# Mutating a nanobody against toxin Y4kP

The target was toxin Y4kP from Paracoccaceae.

Target sequence: MTGTLPVVFSDRSRDRLRAIQGHIAFHNIRAAERVMACILAAAEMLGDHPELGMLWQNGPTRALSVPGLPYRIHYRVVRNQRIEVITVAHNRQLPPKAL

Starting nanobody, numbered sequentially along the chain: QVQLVESGGGLVQAGGSLRLSCAASGRTFFLFAMGWFRQAPGKEREIVGAIRLIRGTTYYADSVRGRVTISRDYAQNTVYLQMNSLKPEDTAVYYCAATDQLYPISRLTEDQFDYWGQGTQVTVSS

Co-folded model of the target and the binder:
Amino acid sequence: MTGTLPVVFSDRSRDRLRAIQGHIAFHNIRAAERVMACILAAAEMLGDHPELGMLWQNGPTRALSVPGLPYRIHYRVVRNQRIEVITVAHNRQLPPKAL
Amino acid sequence: QVQLVESGGGLVQAGGSLRLSCAASGRTFFLFAMGWFRQAPGKEREIVGAIRLIRGTTYYADSVRGRVTISRDYAQNTVYLQMNSLKPEDTAVYYCAATDQLYPISRLTEDQFDYWGQGTQVTVSS
Repeated sequence: MTGTLPVVFSDRSRDRLRAIQGHIAFHNIRAAERVMACILAAAEMLGDHPELGMLWQNGPTRALSVPGLPYRIHYRVVRNQRIEVITVAHNRQLPPKAL
Repeated sequence: QVQLVESGGGLVQAGGSLRLSCAASGRTFFLFAMGWFRQAPGKEREIVGAIRLIRGTTYYADSVRGRVTISRDYAQNTVYLQMNSLKPEDTAVYYCAATDQLYPISRLTEDQFDYWGQGTQVTVSS
């Protein structure tokens, strides 16, 4: 409960977040800020609750749905060390590869 | 690559105020938190406080609570440390630090910050 793991974003996940933010900000900068805050808040919960996301397609990675948004955080748990965010996917797009 | 540059240090009389600035440059898009640390002569470096850059949540060490305020300017990639009611024991080199990893703000420690400024001297005379 009090032993929080850090959440580390891979280069792939950082690129994906940049793309999401940029796409939304083109239309509405404040909406982009809110979406990013929601995604990061969900990712932060994984530090306290590493198994909150469900196993994705027989593992070993997990996916956590971002509340109120059509996004999933794909991640893996590095036991006793960290949460590694692999990518962030949109629910209505093709499933990510190489997880 | 992130570079951090502190400014605003100097000599101030006890009871006075000082505002430090830290400008971040380089690949700053994924900086999730910035913090202020200080090291007095003969002492270990200690956290003063930190701020989450996107959400704006702040944390302050007990030794400075109520006397300091951390704020940010998104447009300038800059964070500030406003210090009031300064005491001689606040004399130290003050460092700005940043992390691109997401940690709970209340549990940030020195080891969690990957990027550091060169430091700026604050001297509080009695």

All structures and outcomes described here were computed rather than measured, and real binding may differ.

## CDR3 and CDR1 along the target's N-terminal region

The first mutant, Arg107 to Gln, was scored as inconsequential for predicted binding. Arg107, in the binder's CDR3 loop, only grazed the target's Thr2 and Thr4, and the glutamine grazed Thr4 alone. Elsewhere, binder Gln101 gained a hydrogen bond to the backbone of target Phe9. The arginine probably had little contact to lose, and the starting design was kept.

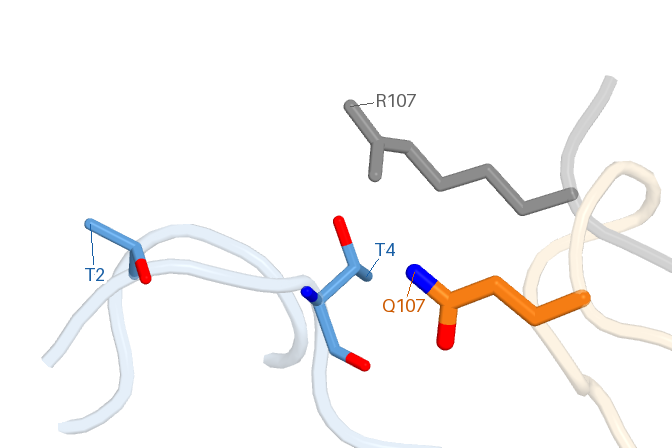
Arg107 to Gln near target Thr2 and Thr4, with the old side chain in gray, the new one in orange and target residues in blue. Dashes in these pictures mark polar contacts in a single prediction; the text goes by what most predictions agree on, which may be fewer bonds.

What Leu102 to Lys did was reduce predicted binding. This CDR3 leucine had formed a backbone-to-backbone hydrogen bond with target Val7 and lain against the target's Val7, Phe9 and Glu44, where a strand meets a helix. With lysine, the binder could not be placed reliably. Although the target's glutamate offered an opposite charge, burying lysine among nonpolar groups likely cost too much. Leucine stayed.

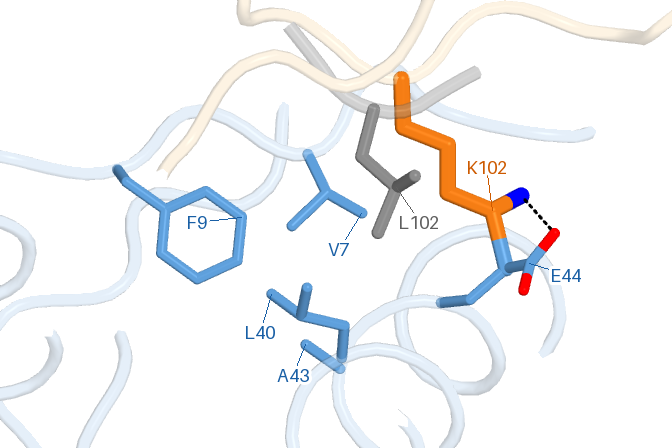
Leu102 to Lys with target Val7, Phe9, Leu40, Ala43 and Glu44.

With Phe29 to Trp, in CDR1, predicted affinity came out flat. Phenylalanine had rested on the target's Arg18 and Gln21, whereas tryptophan met Leu17, Arg18 and Met36. Binder Gln101 gained its hydrogen bond to target Phe9, but the binder's Ile54 left target Ala37, its Leu102 left target Phe9, and its Asp100 lost a backbone hydrogen bond to target Arg14. The larger ring seemed merely to trade contacts, and it was not adopted.

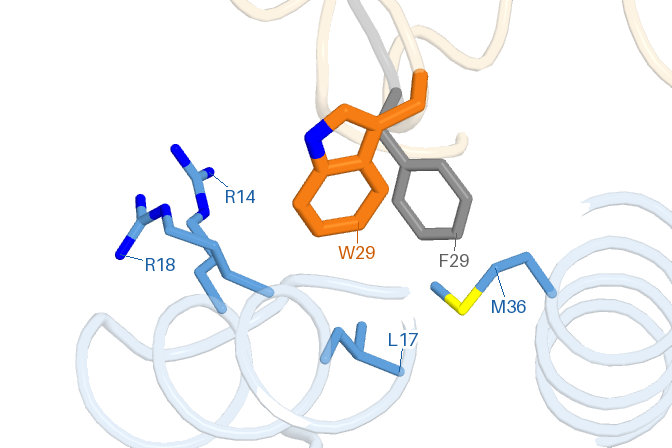
Phe29 to Trp, with the old binder laid onto the new pose, beside target Arg14, Leu17, Arg18 and Met36.

The Arg107 to Asn mutant, scored against the target, showed essentially no change in predicted affinity. Where arginine had brushed the target's Thr2 and Thr4, asparagine brushed only Thr2. As with glutamine, a neutral amide at this fringe position appeared to make little difference, and the starting design remained the best so far.

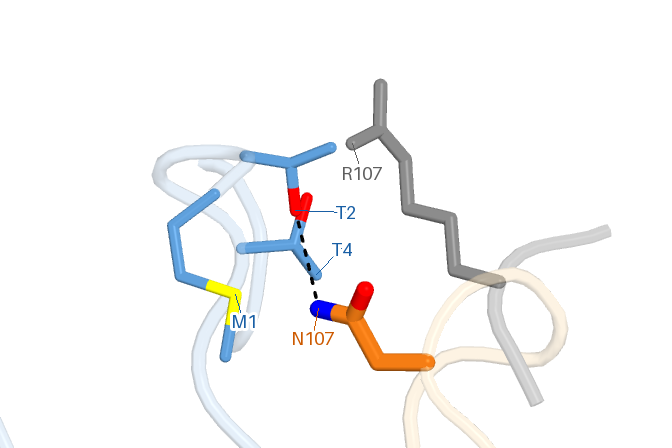
Arg107 to Asn near target Met1, Thr2 and Thr4.

Asp100 to Lys, in CDR3, made for a binder of about the same predicted strength. Aspartate had held target Arg14 through a salt bridge and a backbone hydrogen bond, while lysine hardly reached it. Meanwhile, binder Phe29 picked up contact with target Leu17. That packing may have compensated, or the salt bridge may have been worth little, as is common when water competes for the charges. Aspartate was retained.

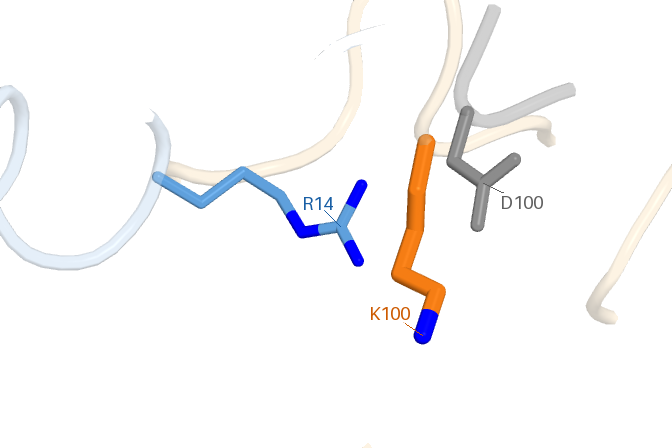
Asp100 to Lys beside target Arg14.

The computed verdict on Tyr103 to Trp was neutral. Either ring at this CDR3 position lay against target Pro6, a familiar pairing of an aromatic face with proline. The larger ring found no new partner, which suggested that tyrosine already covered the useful surface. The mutation was set aside.

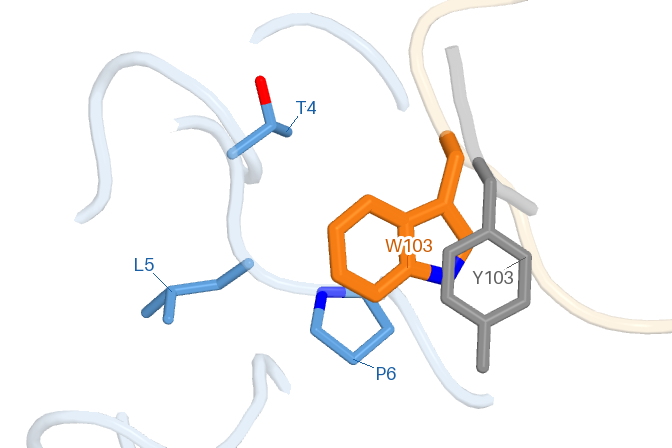
Tyr103 to Trp with target Thr4, Leu5 and Pro6.

## The target's strand and neighboring helices

What Phe32 to Leu did was boost predicted binding. Both side chains reached from CDR1 to the target's Phe9 and Leu40, a nonpolar patch spanning strand and helix. Binder Gln101 gained its hydrogen bond to target Phe9, and binder Asp100 lost its backbone hydrogen bond to target Arg14, but both shifts had also appeared in neutral mutants. The contacts therefore did not explain the gain, though the smaller leucine may have fitted more comfortably. This became the best design so far.

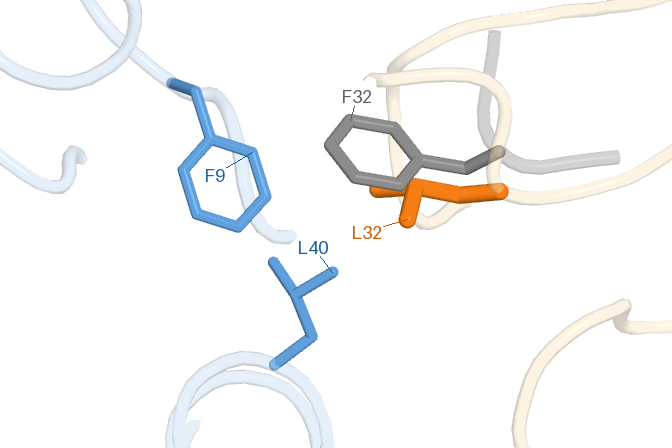
Phe32 to Leu against target Phe9 and Leu40.

With Gln101 to Val added in CDR3, predicted affinity went up. Glutamine had touched target Val8 and hydrogen-bonded to the backbone of target Phe9. Valine kept only the Val8 contact, and binder Pro104 lost contact with target Pro6. Valine is nonpolar and favors an extended backbone, so it plausibly suited the target's strand better than a flexible polar side chain did. Val101 was carried forward with Leu32.

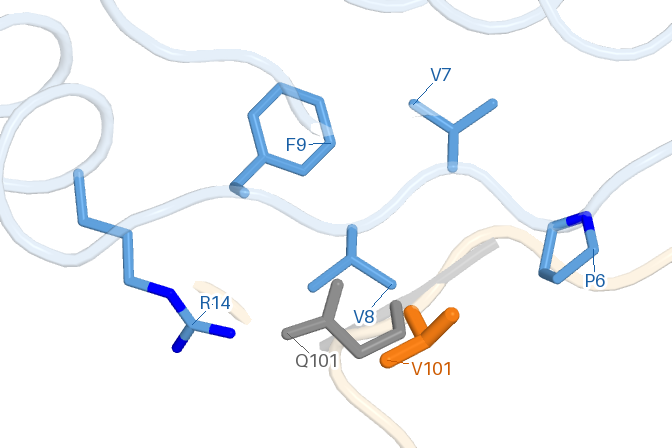
Gln101 to Val with target Pro6, Val7, Val8, Phe9 and Arg14.

The double mutant Phe29 to Leu and Leu102 to Phe, scored against the target, showed a gain in predicted affinity. Leu29 kept the partners that Phe29 had in the best design so far, the target's Leu17, Arg18, Gln21 and Met36. Phe102 likewise preserved the backbone hydrogen bond to target Val7 and the packing against target Val7, Phe9 and Glu44.

The differences lay elsewhere: binder Phe30 gained contact with the target's Phe9, Leu17 and Leu40, while binder Ile54 left target Ala37. The pair may have let Phe30 settle into the nonpolar surface, although neither mutation could be credited alone. Both were carried forward.

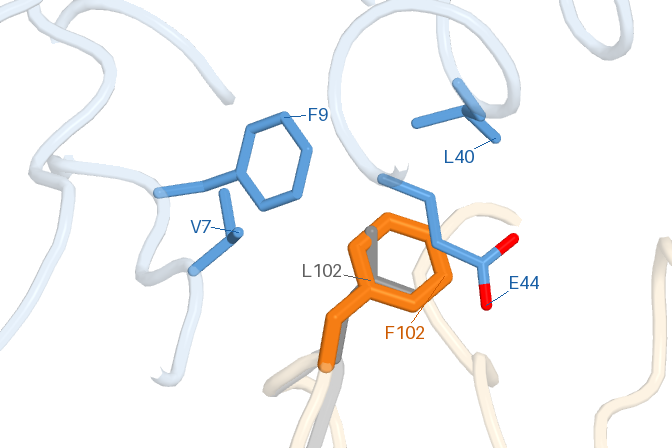
Leu102 to Phe with target Val7, Phe9, Leu40 and Glu44.

Against the target, Ile54 to Ala made for a worse predicted binder. This CDR2 isoleucine had leaned on target Leu40, whereas alanine touched target Ala37. Binder Phe30 also lost its contact with target Leu40, and binder Arg55 shifted its packing from the target's Glu44 to Ala41. A methyl group was probably too small to cover this face of the helix and support the neighboring contacts, so isoleucine stayed.

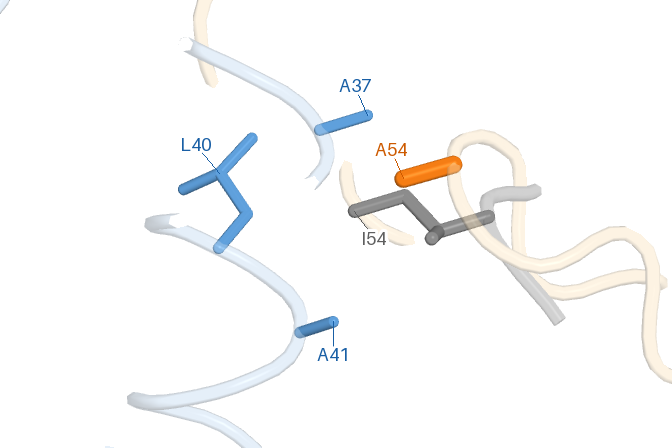
Ile54 to Ala beside target Ala37, Leu40 and Ala41.

Phe30 to Tyr together with Asp100 to Asn was scored as severely detrimental to predicted binding. Phe30 in CDR1 had nestled among the target's Phe9, Arg14, Leu17 and Leu40, and Asp100 had lain against target Arg14 and formed a salt bridge with it. The mutant gave no dependable bound structure. Since lysine had earlier been tolerated at position 100, a tyrosine hydroxyl in nonpolar surroundings was the likelier culprit, but the mutations were not separated. Neither was kept.

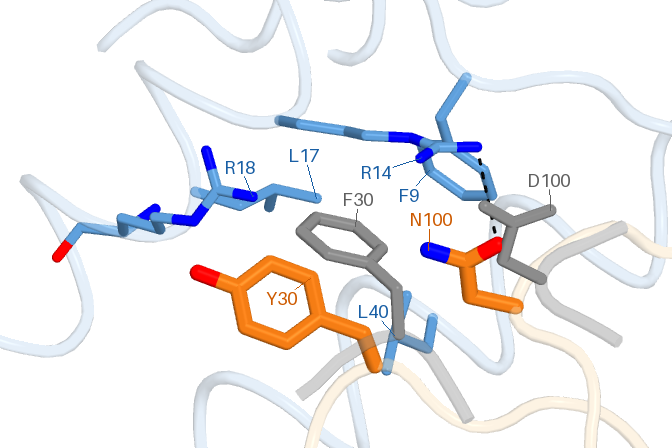
Phe30 to Tyr and Asp100 to Asn with target Phe9, Arg14, Leu17, Arg18 and Leu40.

## CDR3 across the strand and adjoining loop

What Phe102 to Ile did was sharply reduce predicted binding. Isoleucine maintained the backbone hydrogen bond to target Val7 and still touched target Val7 and Glu44, but it no longer reached target Phe9. Binder Leu29 also lost target Leu17. Leucine and phenylalanine at position 102 had both reached Phe9, suggesting that shape mattered as well as hydrophobicity, and that branching next to the backbone fitted poorly. Phe102 was retained.

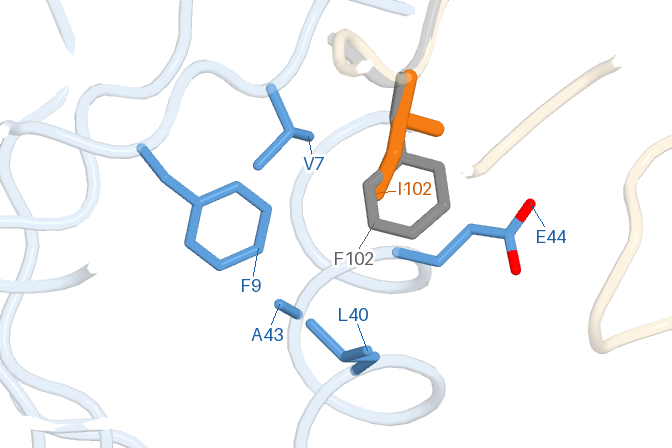
Phe102 to Ile with target Val7, Phe9, Leu40, Ala43 and Glu44.

With Tyr103 to Leu and Pro104 to Val combined, predicted affinity fell steeply. Tyrosine had covered target Pro6 and proline had rested on target Thr4, but the mutant's position on the target was too uncertain to read contacts from. Losing the aromatic face, the proline's restraint on the loop, or both could have been responsible. The pair was discarded.

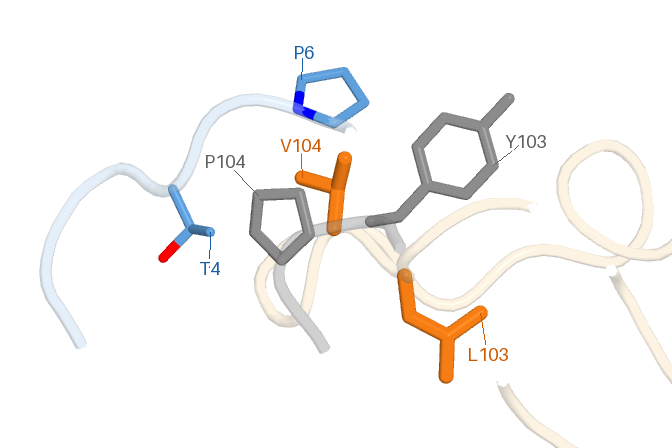
Tyr103 to Leu and Pro104 to Val beside target Thr4 and Pro6.

The reversion Val101 to Gln, scored against the target, showed a large loss in predicted affinity. Glutamine kept the contact with target Val8 and restored the hydrogen bond to the backbone of target Phe9. The binder's Phe30, Ile54 and Pro104 even gained contacts with the target's Arg18, Ala41 and Pro6, respectively. However, Phe30 came away from target Phe9 and Leu40, and binder Leu29 from target Leu17. That nonpolar packing apparently outweighed the additions, and valine stayed.

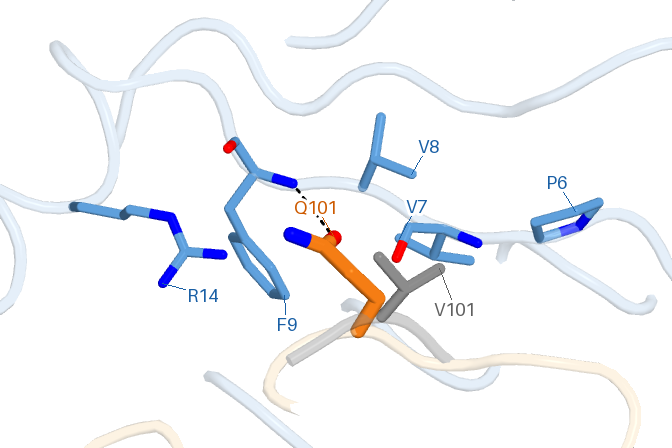
Val101 to Gln with target Pro6, Val7, Val8, Phe9 and Arg14.

Against the target, Arg107 to Ser made for a better predicted binder. Arginine had skimmed the target's Thr2 and Thr4, and serine made no lasting contact at all, so the contacts offered no explanation. Removing the charge had not helped with glutamine or asparagine, although those were tried in the starting design. Serine's small size or the intervening mutations may have made the difference. This became the best design so far.

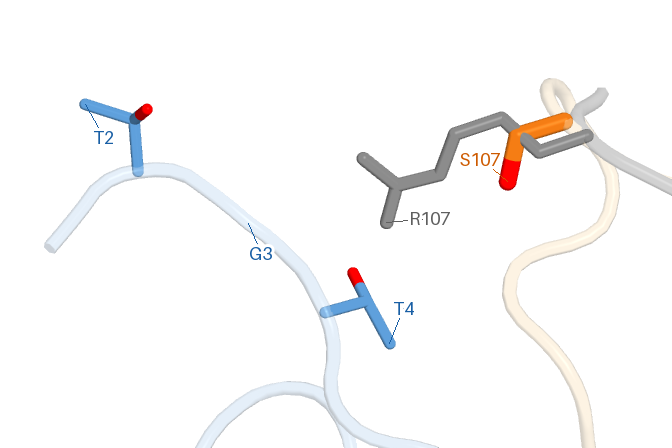
Arg107 to Ser near target Thr2, Gly3 and Thr4.

The computed verdict on Phe102 to Asn was strongly detrimental. In the best design so far, Phe102 lay against the target's Val7, Phe9, Leu40 and Glu44 while its backbone paired with that of Val7. With asparagine, no trustworthy arrangement of the complex emerged. A short polar side chain presumably could not fill this largely nonpolar site, and the mutation was dropped.

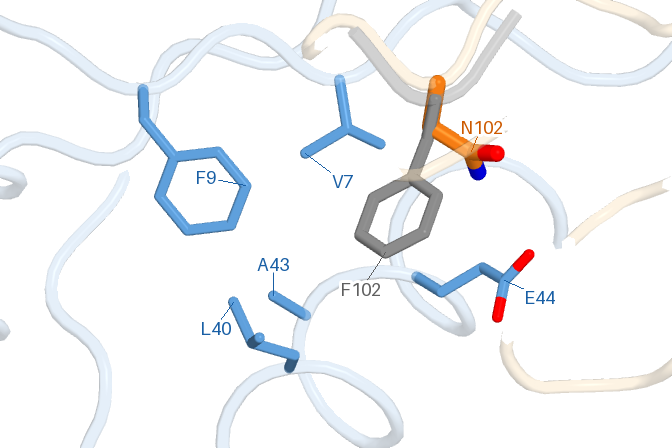
Phe102 to Asn with target Val7, Phe9, Leu40, Ala43 and Glu44.

## The interface as a whole

The best design overall carried Phe29 to Leu, Phe32 to Leu, Gln101 to Val, Leu102 to Phe and Arg107 to Ser. It was predicted to bind far better than the starting nanobody, with moderate confidence in the modelled interface.

Final sequence: QVQLVESGGGLVQAGGSLRLSCAASGRTLFLLAMGWFRQAPGKEREIVGAIRLIRGTTYYADSVRGRVTISRDYAQNTVYLQMNSLKPEDTAVYYCAATDVFYPISSLTEDQFDYWGQGTQVTVSS

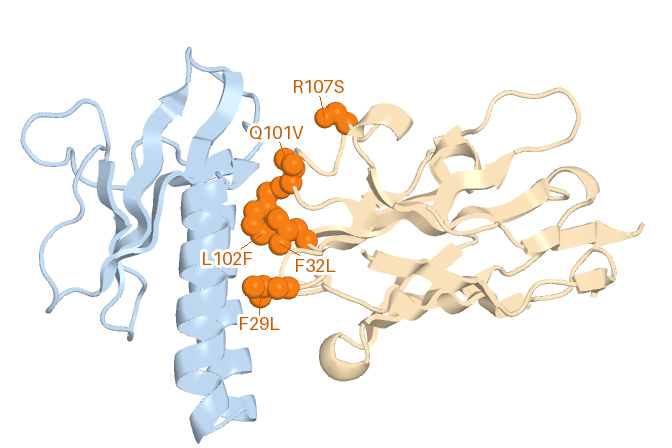
The whole final complex, with the target in pale blue, the binder in pale orange and the side chains that differ from the start as orange spheres.

The predictions favored well-fitted nonpolar side chains over the target's strand from Val7 to Phe9 and its helical Leu17 and Leu40. In the binder's CDR3, that meant valine rather than glutamine at 101, and a residue at 102 that paired with the strand's backbone while reaching target Phe9, as phenylalanine did. In CDR1 and CDR2, they favored leucine at 32 and isoleucine over alanine at 54, with Phe30 seated on the nonpolar patch. Leu29, Phe30, Tyr103 and Pro104 all belonged to the favored binder surface, though the evidence for each came from paired mutations.

The binder's Arg52 and Arg55 formed salt bridges with target Glu44 but were never mutated, and the bridge from its Asp100 to target Arg14 appeared dispensable in the starting design. At the fringe, serine was favored over arginine at 107. The changes to avoid, according to the predictions, were lysine, asparagine or isoleucine at 102, trimming 54 to alanine, the paired replacements tried at 30 and 100 or at 103 and 104, and gaining a hydrogen bond at the expense of packing on the target's Phe9 and Leu40.